Engineer: The target is a lipoyl-binding domain-containing protein from Lactobacillaceae: MENENKYFWTKKDGDNVRLGLSKDAQDELGNVTYIDLPKAGSKLVAGDTFASIEAEKAVSDMPSPVSGTVVEVNPALKESPDALNGDWDEAWLLTLSESK

The starting antibody Fv, numbered sequentially along each chain, is: VH: EVQLVQSGAEVKKPGSSVKVSCKASGYTFTSYTIHWVRQAPGQGLEWIGEILTKKGRTNYNQKFKDRATLTVDKSTSTAYMELSSLRSEDTAVYYCARMPFFLTRSSNTEIWGQGTLVTVSS VL: DIQMTQSPSSVSASVGDRVTITCKASQGIGNFLAWYQQKPGKSPKLLIYAFHKLQSGVPSRFSDSGSGTDFTLTISSLQPEDFATYFCQQYVSLPFTFGGGTKVEIK

Predicted structure:
């Protein structure tokens, strides 16, 4: 099955899943200036807002494409949210242990 | 004022092509994706595809991928939708639109063109 | 493709009536649902997007509920300007897809 979500990608990361921004999301947002992500240990529910992002072209809440418990948050984003404008595979947000 | 203004109605014969224009004004054209949607008479809405205007990247509904071509001219802030190998079933009003992105907090994320009637008849 | 099944296809109602329209997605779409109003000969007009966010200028008599796969648009007290066709749309997965529409008519 191809990528069903227009805005996010997911990728296996060992036993976990890494969540990042798609190329379409990068283009529609433009330069990212701020992002507010949940902490490790937080539970995400697919469809629920999990984060907020401020960028050149948009200010948006972000609904999660997956359910799971946050294992790791991209440490670069605290100081350099514009890392989300780099190569698509470097535009990762967090890693999850997925649950049903 | 933010506007999308489309080219006028067209009457086409089966097997021909049509190219509909959509001129944007009142905003930075390259900042927003342009979507194309059609509506046959008395019918619902059908998404044709989109073009991410800055880089020209396209996504097509699989139904149309062999016949539809979306392009932009950034110098004139104009998007185009071309549909080839026209059939009577392609008779519809064709719209260009900006649509919602995520859960934007902005009140001005959506606008539609006025529509372009394309009639395909023998 | 995600199918959006909308019901009823039409409803006859009087000014002041409460009208409900339902929309069901063939798979979960989270909060990526929009509702549009369309009057004859006019382009669609966004009413509600991002689940519960009223577009600017849309009266508070419009609301929605539901999540995941089952959604409802409610007009709490129908006004003369509300006679139109209403569509739901998912915008999370390509191709974007619309419900078949619900025509709200004067009784």
């Amino acid at each position: 099955m191809e990528n069903e979500n227009k805005y996010f990608w997911t990728k296996k990361d060992g036993d976990n899943v890494r969540l990042g921004l798609s190329k379409d999301a990068q283009d529609e947002l433009g330069n990212v200036t701020y992002i507010d992500l949940p902490k490790a240990g937080s539970k995400l529910v697919a469809g629920d807002t999990f984060a907020s992002i401020e960028a050149e072209k948009a200010v948006s809440d972000m609904p999660s494409p997956v359910s799971g418990t946050v294992v790791e948050v991209n440490p670069a984003l605290k100081e350099s949210p514009d890392a989300l404008n780099g190569d698509w595979d470097e535009a990762w947000l967090l890693t999850l242990s997925e649950s049903k | 004022e933010v506007q999308l203004v489309q080219s006028g109605a067209e009457v086409k014969k089966p097997g021909s092509s049509v190219k509909v224009s959509c001129k944007a004004s009142g905003y930075t054209f390259t900042s927003y994706t342009i979507h194309w949607v059609r509506q046959a008479p008395g019918q619902g809405l059908e998404w044709i595809g989109e073009i991410l205007t800055k880089k020209g990247r396209t996504n097509y509904n699989q139904k149309f991928k062999d016949r539809a071509t979306l392009t932009v001219d950034k110098s004139t802030s104009t998007a185009y939708m071309e549909l080839s190998s026209l059939r009577s079933e392609d008779t519809a009003v064709y719209y260009c639109a900006r649509m919602p992105f995520f859960l934007t907090r902005s009140s001005n994320t959506e606008i539609w063109g006025q529509g372009t009637l394309v009639t395909v008849s023998s | 493709d995600i199918q959006m099944t909308q019901s009823p296809s039409s409803v006859s109602a009087s000014v002041g009536d409460r009208v409900t329209i339902t929309c069901k997605a063939s798979q979960g779409i989270g909060n990526f649902l929009a509702w549009y109003q369309q009057k004859p000969g006019k382009s669609p007009k966004l009413l509600i997007y991002a689940f519960h966010k009223l577009q600017s200028g849309v009266p508070s008599r419009f609301s929605d509920s539901g999540s995941g796969t089952d959604f409802t648009l409610t007009i709490s007290s129908l006004q003369p300007e509300d006679f139109a066709t209403y569509f739901c749309q998912q915008y999370v997965s390509l191709p974007f897809t619309f419900g078949g529409g619900t025509k709200v008519e004067i009784k």

Analyst: All structures and binding changes here are computed predictions, not experimental observations.

Engineer: The first step puts glycine in place of L:Asn31 and asparagine in place of L:Leu94, both in the light chain. What happens?

Analyst: L:Asn31 hydrogen-bonds to the backbone of Gly47 (target residues take no prefix), and L:Leu94 grazes Glu4 and Lys6. The pair ranks lower, so the start remains our baseline. Glycine loses the hydrogen bond and asparagine finds no lasting partner. Either could be responsible.

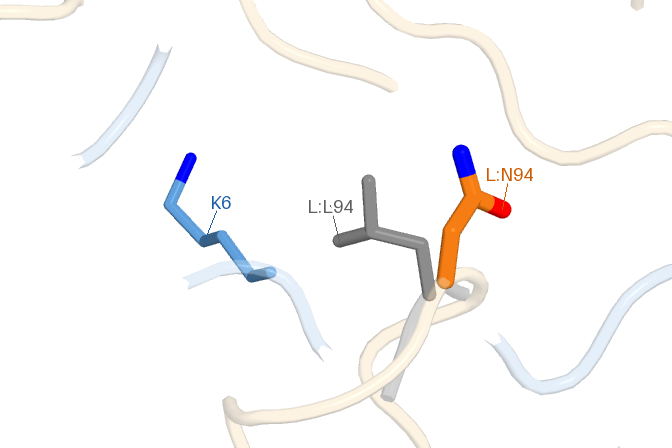
Asparagine in place of L:Leu94 near Lys6, with the old side chain gray, the new one orange and target residues blue. The close-ups each come from a single predicted structure, whose polar contacts are dashed; only those that persist from model to model count as bonds in the text.

Engineer: What about aspartate in place of L:Phe96, which rests against Lys6?

Analyst: Predicted affinity falls. Aspartate forms a salt bridge with Lys6, but hydrogen bonds from L:Ser93 and the heavy chain's H:Arg57 to the target backbone disappear. The charge pair may not repay the lost aromatic packing and the cost of stripping water from a carboxylate.

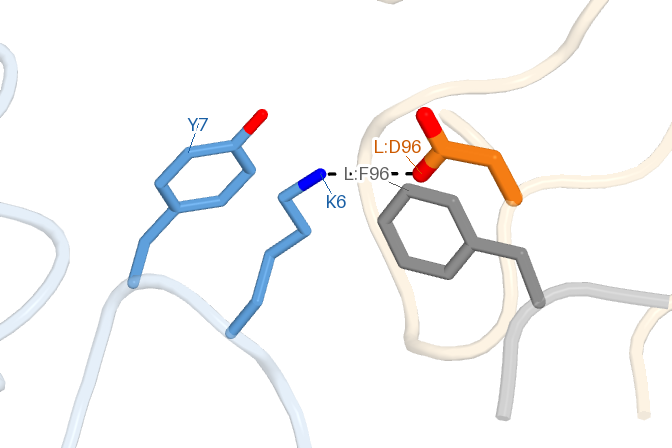
Aspartate in place of L:Phe96, with Lys6 and Tyr7.

Engineer: And arginine in place of H:Phe101, with methionine in place of H:Thr104?

Analyst: H:Phe101 nestles among Tyr7, Glu28, Leu29 and Ala58, while H:Thr104 brushes Val59 and Ser60. This step is predicted to impair binding severely. The variant cannot be placed reliably, so its contacts are unknown. A charge may suit that largely nonpolar patch poorly, but neither mutation is isolated.

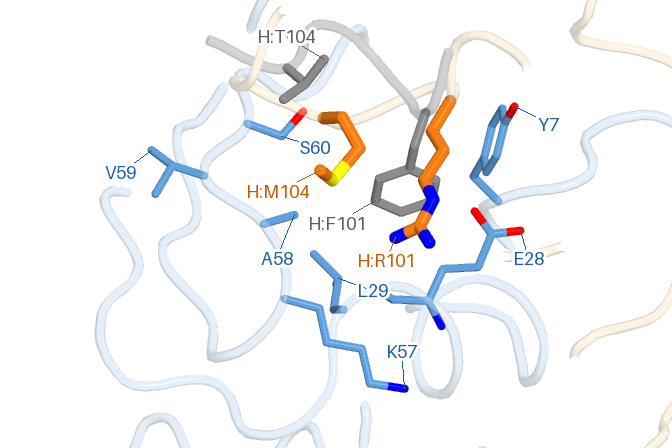
Arginine in place of H:Phe101 and methionine in place of H:Thr104, overlaid on the earlier pose near Tyr7, Glu28, Leu29 and Val59.

Engineer: How does tyrosine fare in place of L:Leu94?

Analyst: Leucine only skims Glu4 and Lys6, yet the swap is expected to hurt. Tyrosine lies against Lys6, hydrogen-bonds to it and Asp24, and adds a backbone bond with Glu4. These gains do not explain the result.

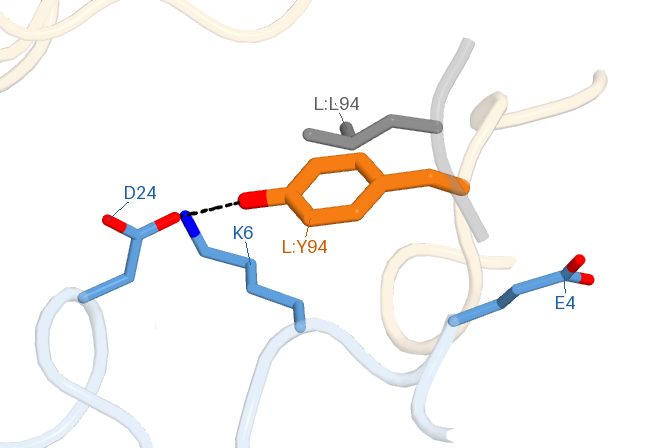
Tyrosine in place of L:Leu94, with Glu4, Lys6 and Asp24.

Engineer: What does asparagine do in place of H:Arg57?

Analyst: The arginine forms salt bridges with Asp24 and Asp27, lies along Lys23 and Asp24, and hydrogen-bonds to the Lys23 backbone. The mutation is predicted to destabilize the complex. Asparagine hardly reaches Lys23 and Asp27, and probably lacks both the length and the charge for this acidic helix.

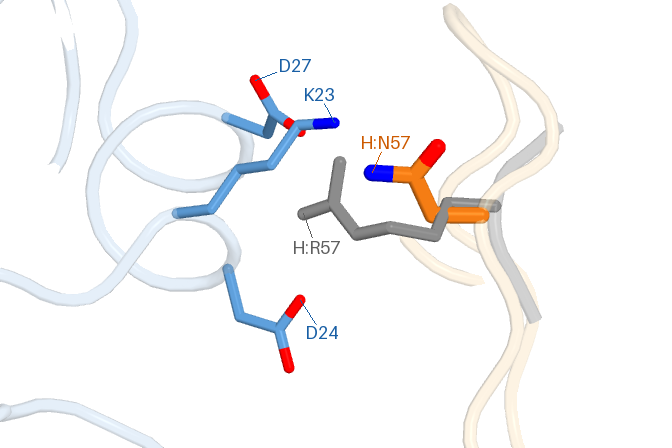
Asparagine in place of H:Arg57, with Lys23, Asp24 and Asp27.

Engineer: Suppose glutamine goes in place of H:Arg57, and isoleucine in place of H:Leu52?

Analyst: Both original residues meet that helix, the leucine at Asp27. Predicted affinity falls sharply, and no trustworthy pose emerges. Losing arginine's charge plausibly contributes, though isoleucine's share is unknown.

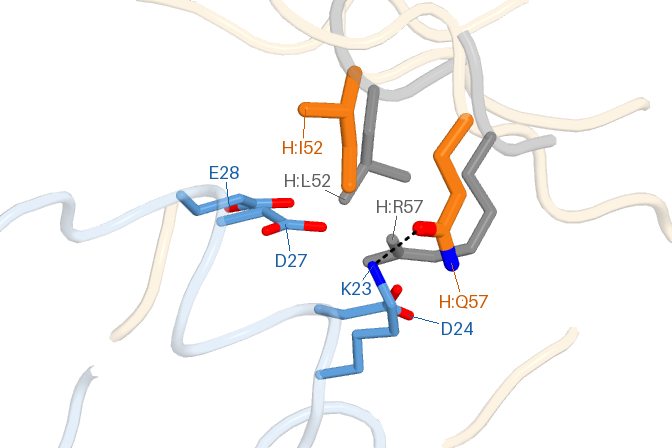
Glutamine in place of H:Arg57 and isoleucine in place of H:Leu52, with Lys23, Asp24, Asp27 and Glu28.

Engineer: What of isoleucine in place of L:Leu94, with its faint contacts to Glu4 and Lys6?

Analyst: It ranks about level, and the baseline stays. Isoleucine just brushes Glu2, Asn3 and Glu4, apparently trading one marginal contact for another.

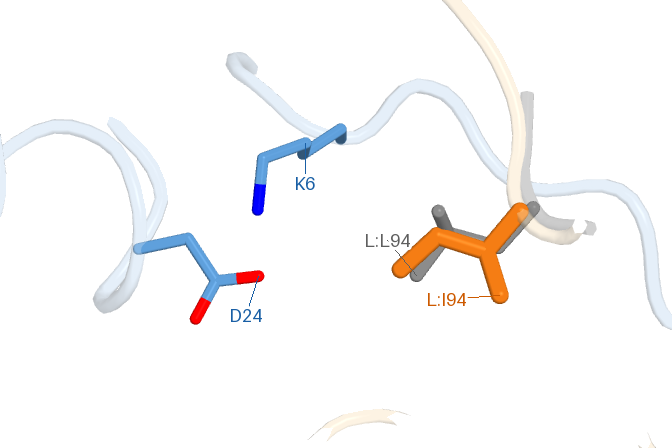
Isoleucine in place of L:Leu94, with Lys6 and Asp24.

Engineer: And valine in place of H:Phe101, the ring touching Tyr7, Glu28, Leu29 and Ala58?

Analyst: That is expected to hurt. Valine retains only Glu28. Being hydrophobic seems insufficient here without the size to span the patch.

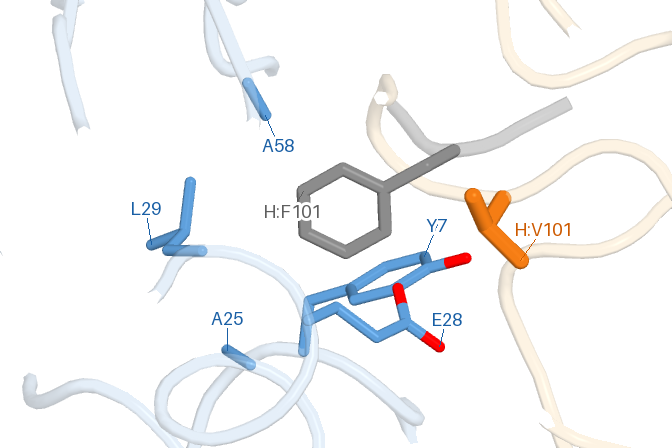
Valine in place of H:Phe101, with Tyr7, Ala25, Glu28, Leu29 and Ala58.

Engineer: What follows from aspartate in place of H:Ser31 and asparagine in place of L:Val92?

Analyst: The serine sits against Lys57, and the valine shares a backbone hydrogen bond with Lys6. Predicted affinity rises, and both mutations enter the baseline. L:Asn92 keeps that bond and adds one to Asn5, while H:Asp31 only grazes Lys57. Elsewhere, L:Tyr91 loses its bond to Tyr7. The Asn5 bond is a plausible source of the gain, but neither mutation can be credited alone.

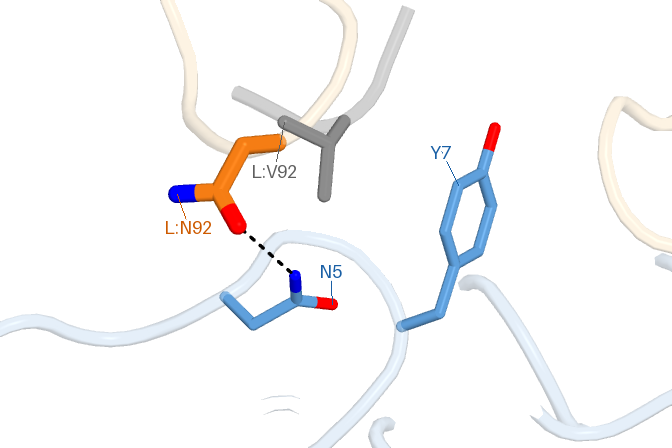
Asparagine in place of L:Val92, with Asn5 and Tyr7.

Engineer: How about phenylalanine in place of H:Leu103, plus glycine in place of L:Phe51?

Analyst: In this baseline, H:Leu103 contacts Tyr7, Phe8, Met62 and Pro63 and pairs its backbone with Asp61. L:Phe51 leans on Asp61 and Pro63. Predicted binding is essentially unchanged, so neither mutation is kept. H:Phe103 retains all but Phe8, and glycine has no stable contact. New contacts from H:Phe101 to Met62 and H:Arg105 to Ser52 may offset the losses.

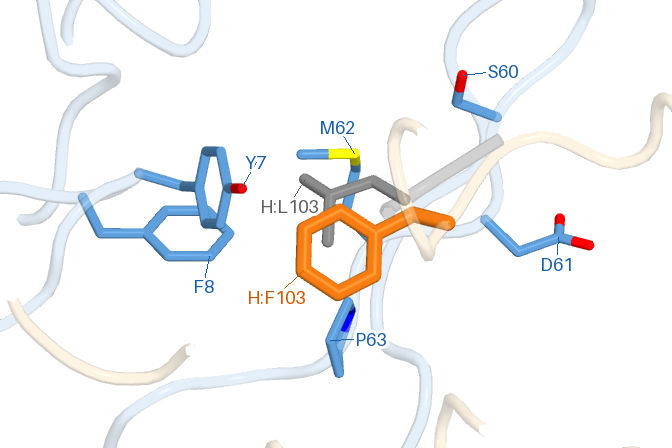
Phenylalanine in place of H:Leu103, with Tyr7, Phe8 and Ser60 through Pro63.

Engineer: And phenylalanine in place of H:Leu52, which rests on Asp27?

Analyst: This is predicted to improve binding and joins the baseline. The ring covers Asp24, Asp27 and Glu28, and a close approach between H:Lys54 and the likewise positive Lys57 disappears. Broader packing probably helps, since even acidic residues offer carbon surface to lie against.

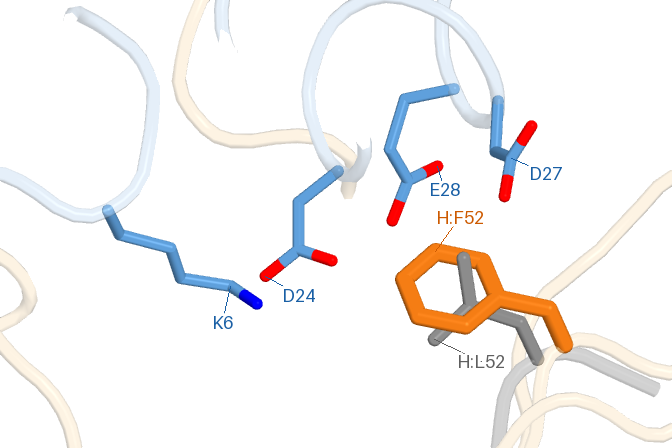
Phenylalanine in place of H:Leu52, with Lys6, Asp24, Asp27 and Glu28.

Engineer: The next step has tryptophan in place of L:Phe32 and asparagine in place of L:Leu94. How does it compare?

Analyst: L:Phe32 now touches Asn5 and Pro63, and L:Leu94 sits against Lys6. The variant ranks lower. Tryptophan keeps Asn5 but exchanges Pro63 for Tyr7 and Phe8, while L:Asn94 makes no consistent contact. L:Asn31 and L:Asn92 lose their bonds to Gly47 and Asn5, respectively. The bulkier ring may disturb its neighbors, though it does not act alone.

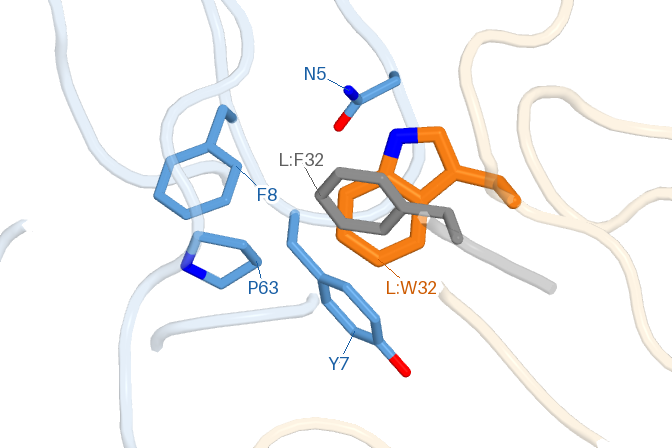
Tryptophan in place of L:Phe32, with Asn5, Tyr7, Phe8 and Pro63.

Engineer: What if phenylalanine in place of H:Leu103 comes with glycine in place of L:Asn31?

Analyst: The leucine still meets Tyr7, Phe8 and Asp61 through Pro63, and the asparagine holds Gly47. Predicted affinity hardly moves, and the baseline stands. Phenylalanine keeps Tyr7, Pro63 and the Asp61 backbone bond, while glycine releases Gly47. Extra packing by H:Phe101 and H:Phe102 may compensate for this and for lost contacts at Glu28.

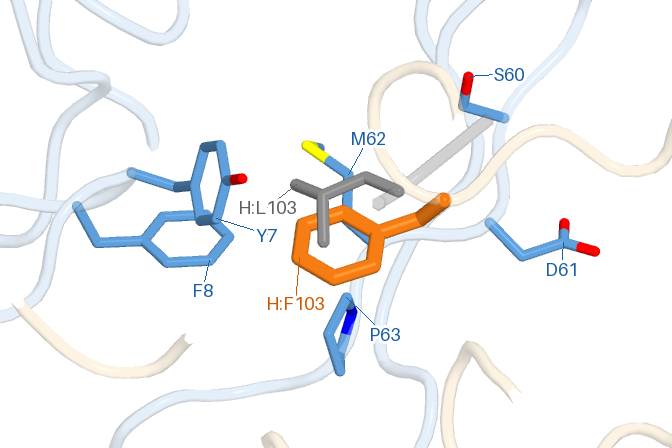
Phenylalanine in place of H:Leu103, beside Tyr7, Phe8, Asp61, Met62 and Pro63.

Engineer: And aspartate in place of H:Lys54, which has no regular partner on the target?

Analyst: It is expected neither to help nor to hurt, and is not carried forward. Aspartate gains a salt bridge with Lys57, while packing against Tyr7 and Phe8 passes from H:Leu103 to H:Phe102. The bridge may be worth little more than the interactions with water it replaces.

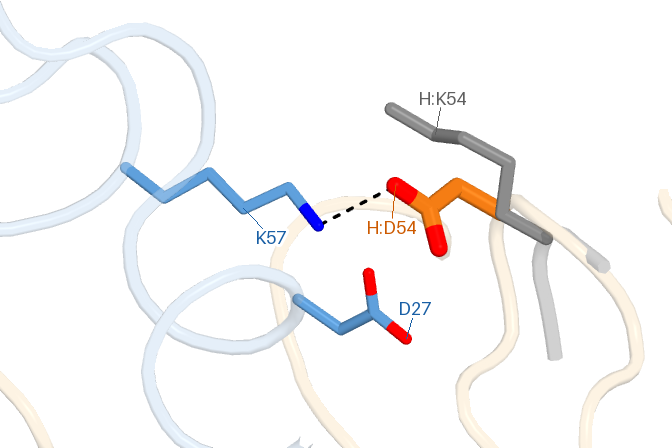
Aspartate in place of H:Lys54, with Asp27 and Lys57.

Engineer: What about tyrosine in place of L:Asn31 and serine in place of L:Asn92?

Analyst: L:Asn31 hydrogen-bonds to Gly47, and L:Asn92 to Asn5 and the Lys6 backbone. Together the mutations are predicted to impair binding. Tyrosine settles against Ala46, serine keeps only the Lys6 bond, and H:Leu103 loses its backbone bond with Asp61. The thinner hydrogen-bond network is a likely cause.

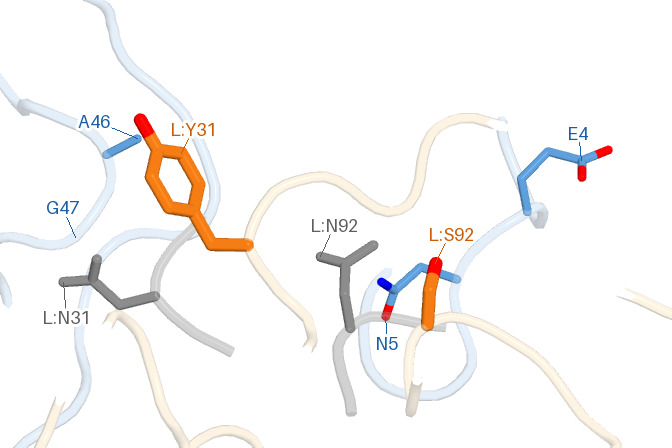
Serine in place of L:Asn92 and tyrosine in place of L:Asn31, with Glu4, Asn5, Ala46 and Gly47.

Engineer: How do histidine in place of H:Arg57 and methionine in place of H:Ser106 fare?

Analyst: Arginine bridges Asp24 and Asp27 and lies against Lys23, while serine scarcely meets Ala58. The step is predicted to destabilize the complex greatly. Methionine fits against Ala58, but histidine only skims the aspartates, and the bonds from H:Thr33 to Glu28 and H:Leu103 to Asp61 vanish. Shorter and mostly neutral, histidine probably shares the limitations of asparagine and glutamine here, although methionine may contribute.

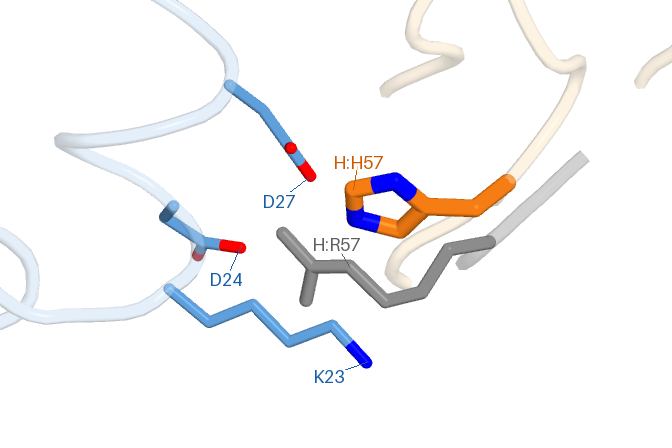
Histidine in place of H:Arg57, with Lys23, Asp24 and Asp27.

Engineer: And asparagine alone in place of L:Leu94, which lies against Lys6?

Analyst: It ranks about the same, so leucine stays. Asparagine hydrogen-bonds to Lys6 and Asp24 while L:Asn92 loses its bonds to Asn5, possibly an even trade. This suggests that the partner mutations mattered in the earlier pairs containing L:Asn94, though the first pair had a different baseline.

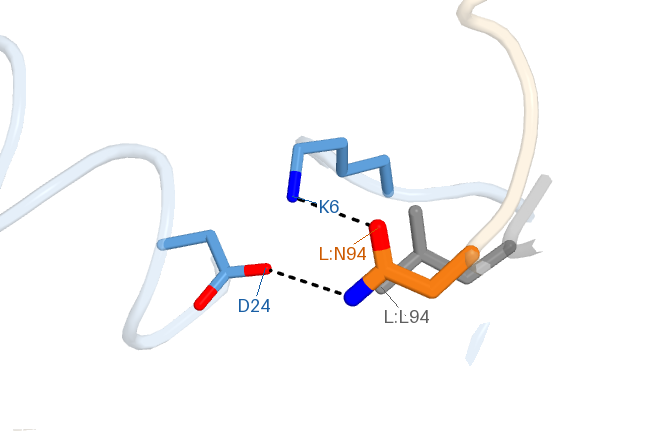
Asparagine in place of L:Leu94, with Lys6 and Asp24.

Engineer: Which design comes out best overall?

Analyst: The one with aspartate in place of H:Ser31, phenylalanine in place of H:Leu52 and asparagine in place of L:Val92. It ranks far higher than the start, and its interface is predicted with confidence. Its sequence is: VH: EVQLVQSGAEVKKPGSSVKVSCKASGYTFTDYTIHWVRQAPGQGLEWIGEIFTKKGRTNYNQKFKDRATLTVDKSTSTAYMELSSLRSEDTAVYYCARMPFFLTRSSNTEIWGQGTLVTVSS VL: DIQMTQSPSSVSASVGDRVTITCKASQGIGNFLAWYQQKPGKSPKLLIYAFHKLQSGVPSRFSDSGSGTDFTLTISSLQPEDFATYFCQQYNSLPFTFGGGTKVEIK

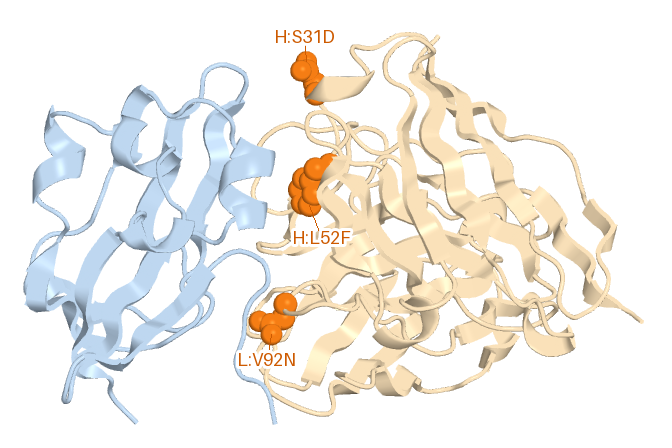
The final complex, with the target pale blue, the binder pale orange and side chains that differ from the start as orange spheres.

Engineer: So what does this target want from a binder?

Analyst: Along the acidic helix, the predictions favor a long, positive side chain beside a broad ring: H:Arg57 pairing with Asp24 and Asp27, supported by H:Lys55, and H:Phe52 lying across the helix. They favor a large aromatic at H:101 for Tyr7, Glu28 and Leu29. At H:103, leucine and phenylalanine both supply hydrophobic packing and a backbone bond to Asp61, though phenylalanine appears only in paired mutations. H:Arg105 also engages that strand, but is never varied.

On the light chain, the preferred arrangement has L:Asn92 bonding to Asn5 and Lys6, L:Phe96 against Lys6 and, less certainly, phenylalanine rather than tryptophan at L:32.

The predictions argue against neutral replacements for H:Arg57, shrinking H:Phe101, aspartate at L:96 and tyrosine at L:94. Extra polar contacts alone are a poor guide, since the new salt bridges at L:96 and H:54 and the new hydrogen bonds at L:94 bring no rise in predicted affinity.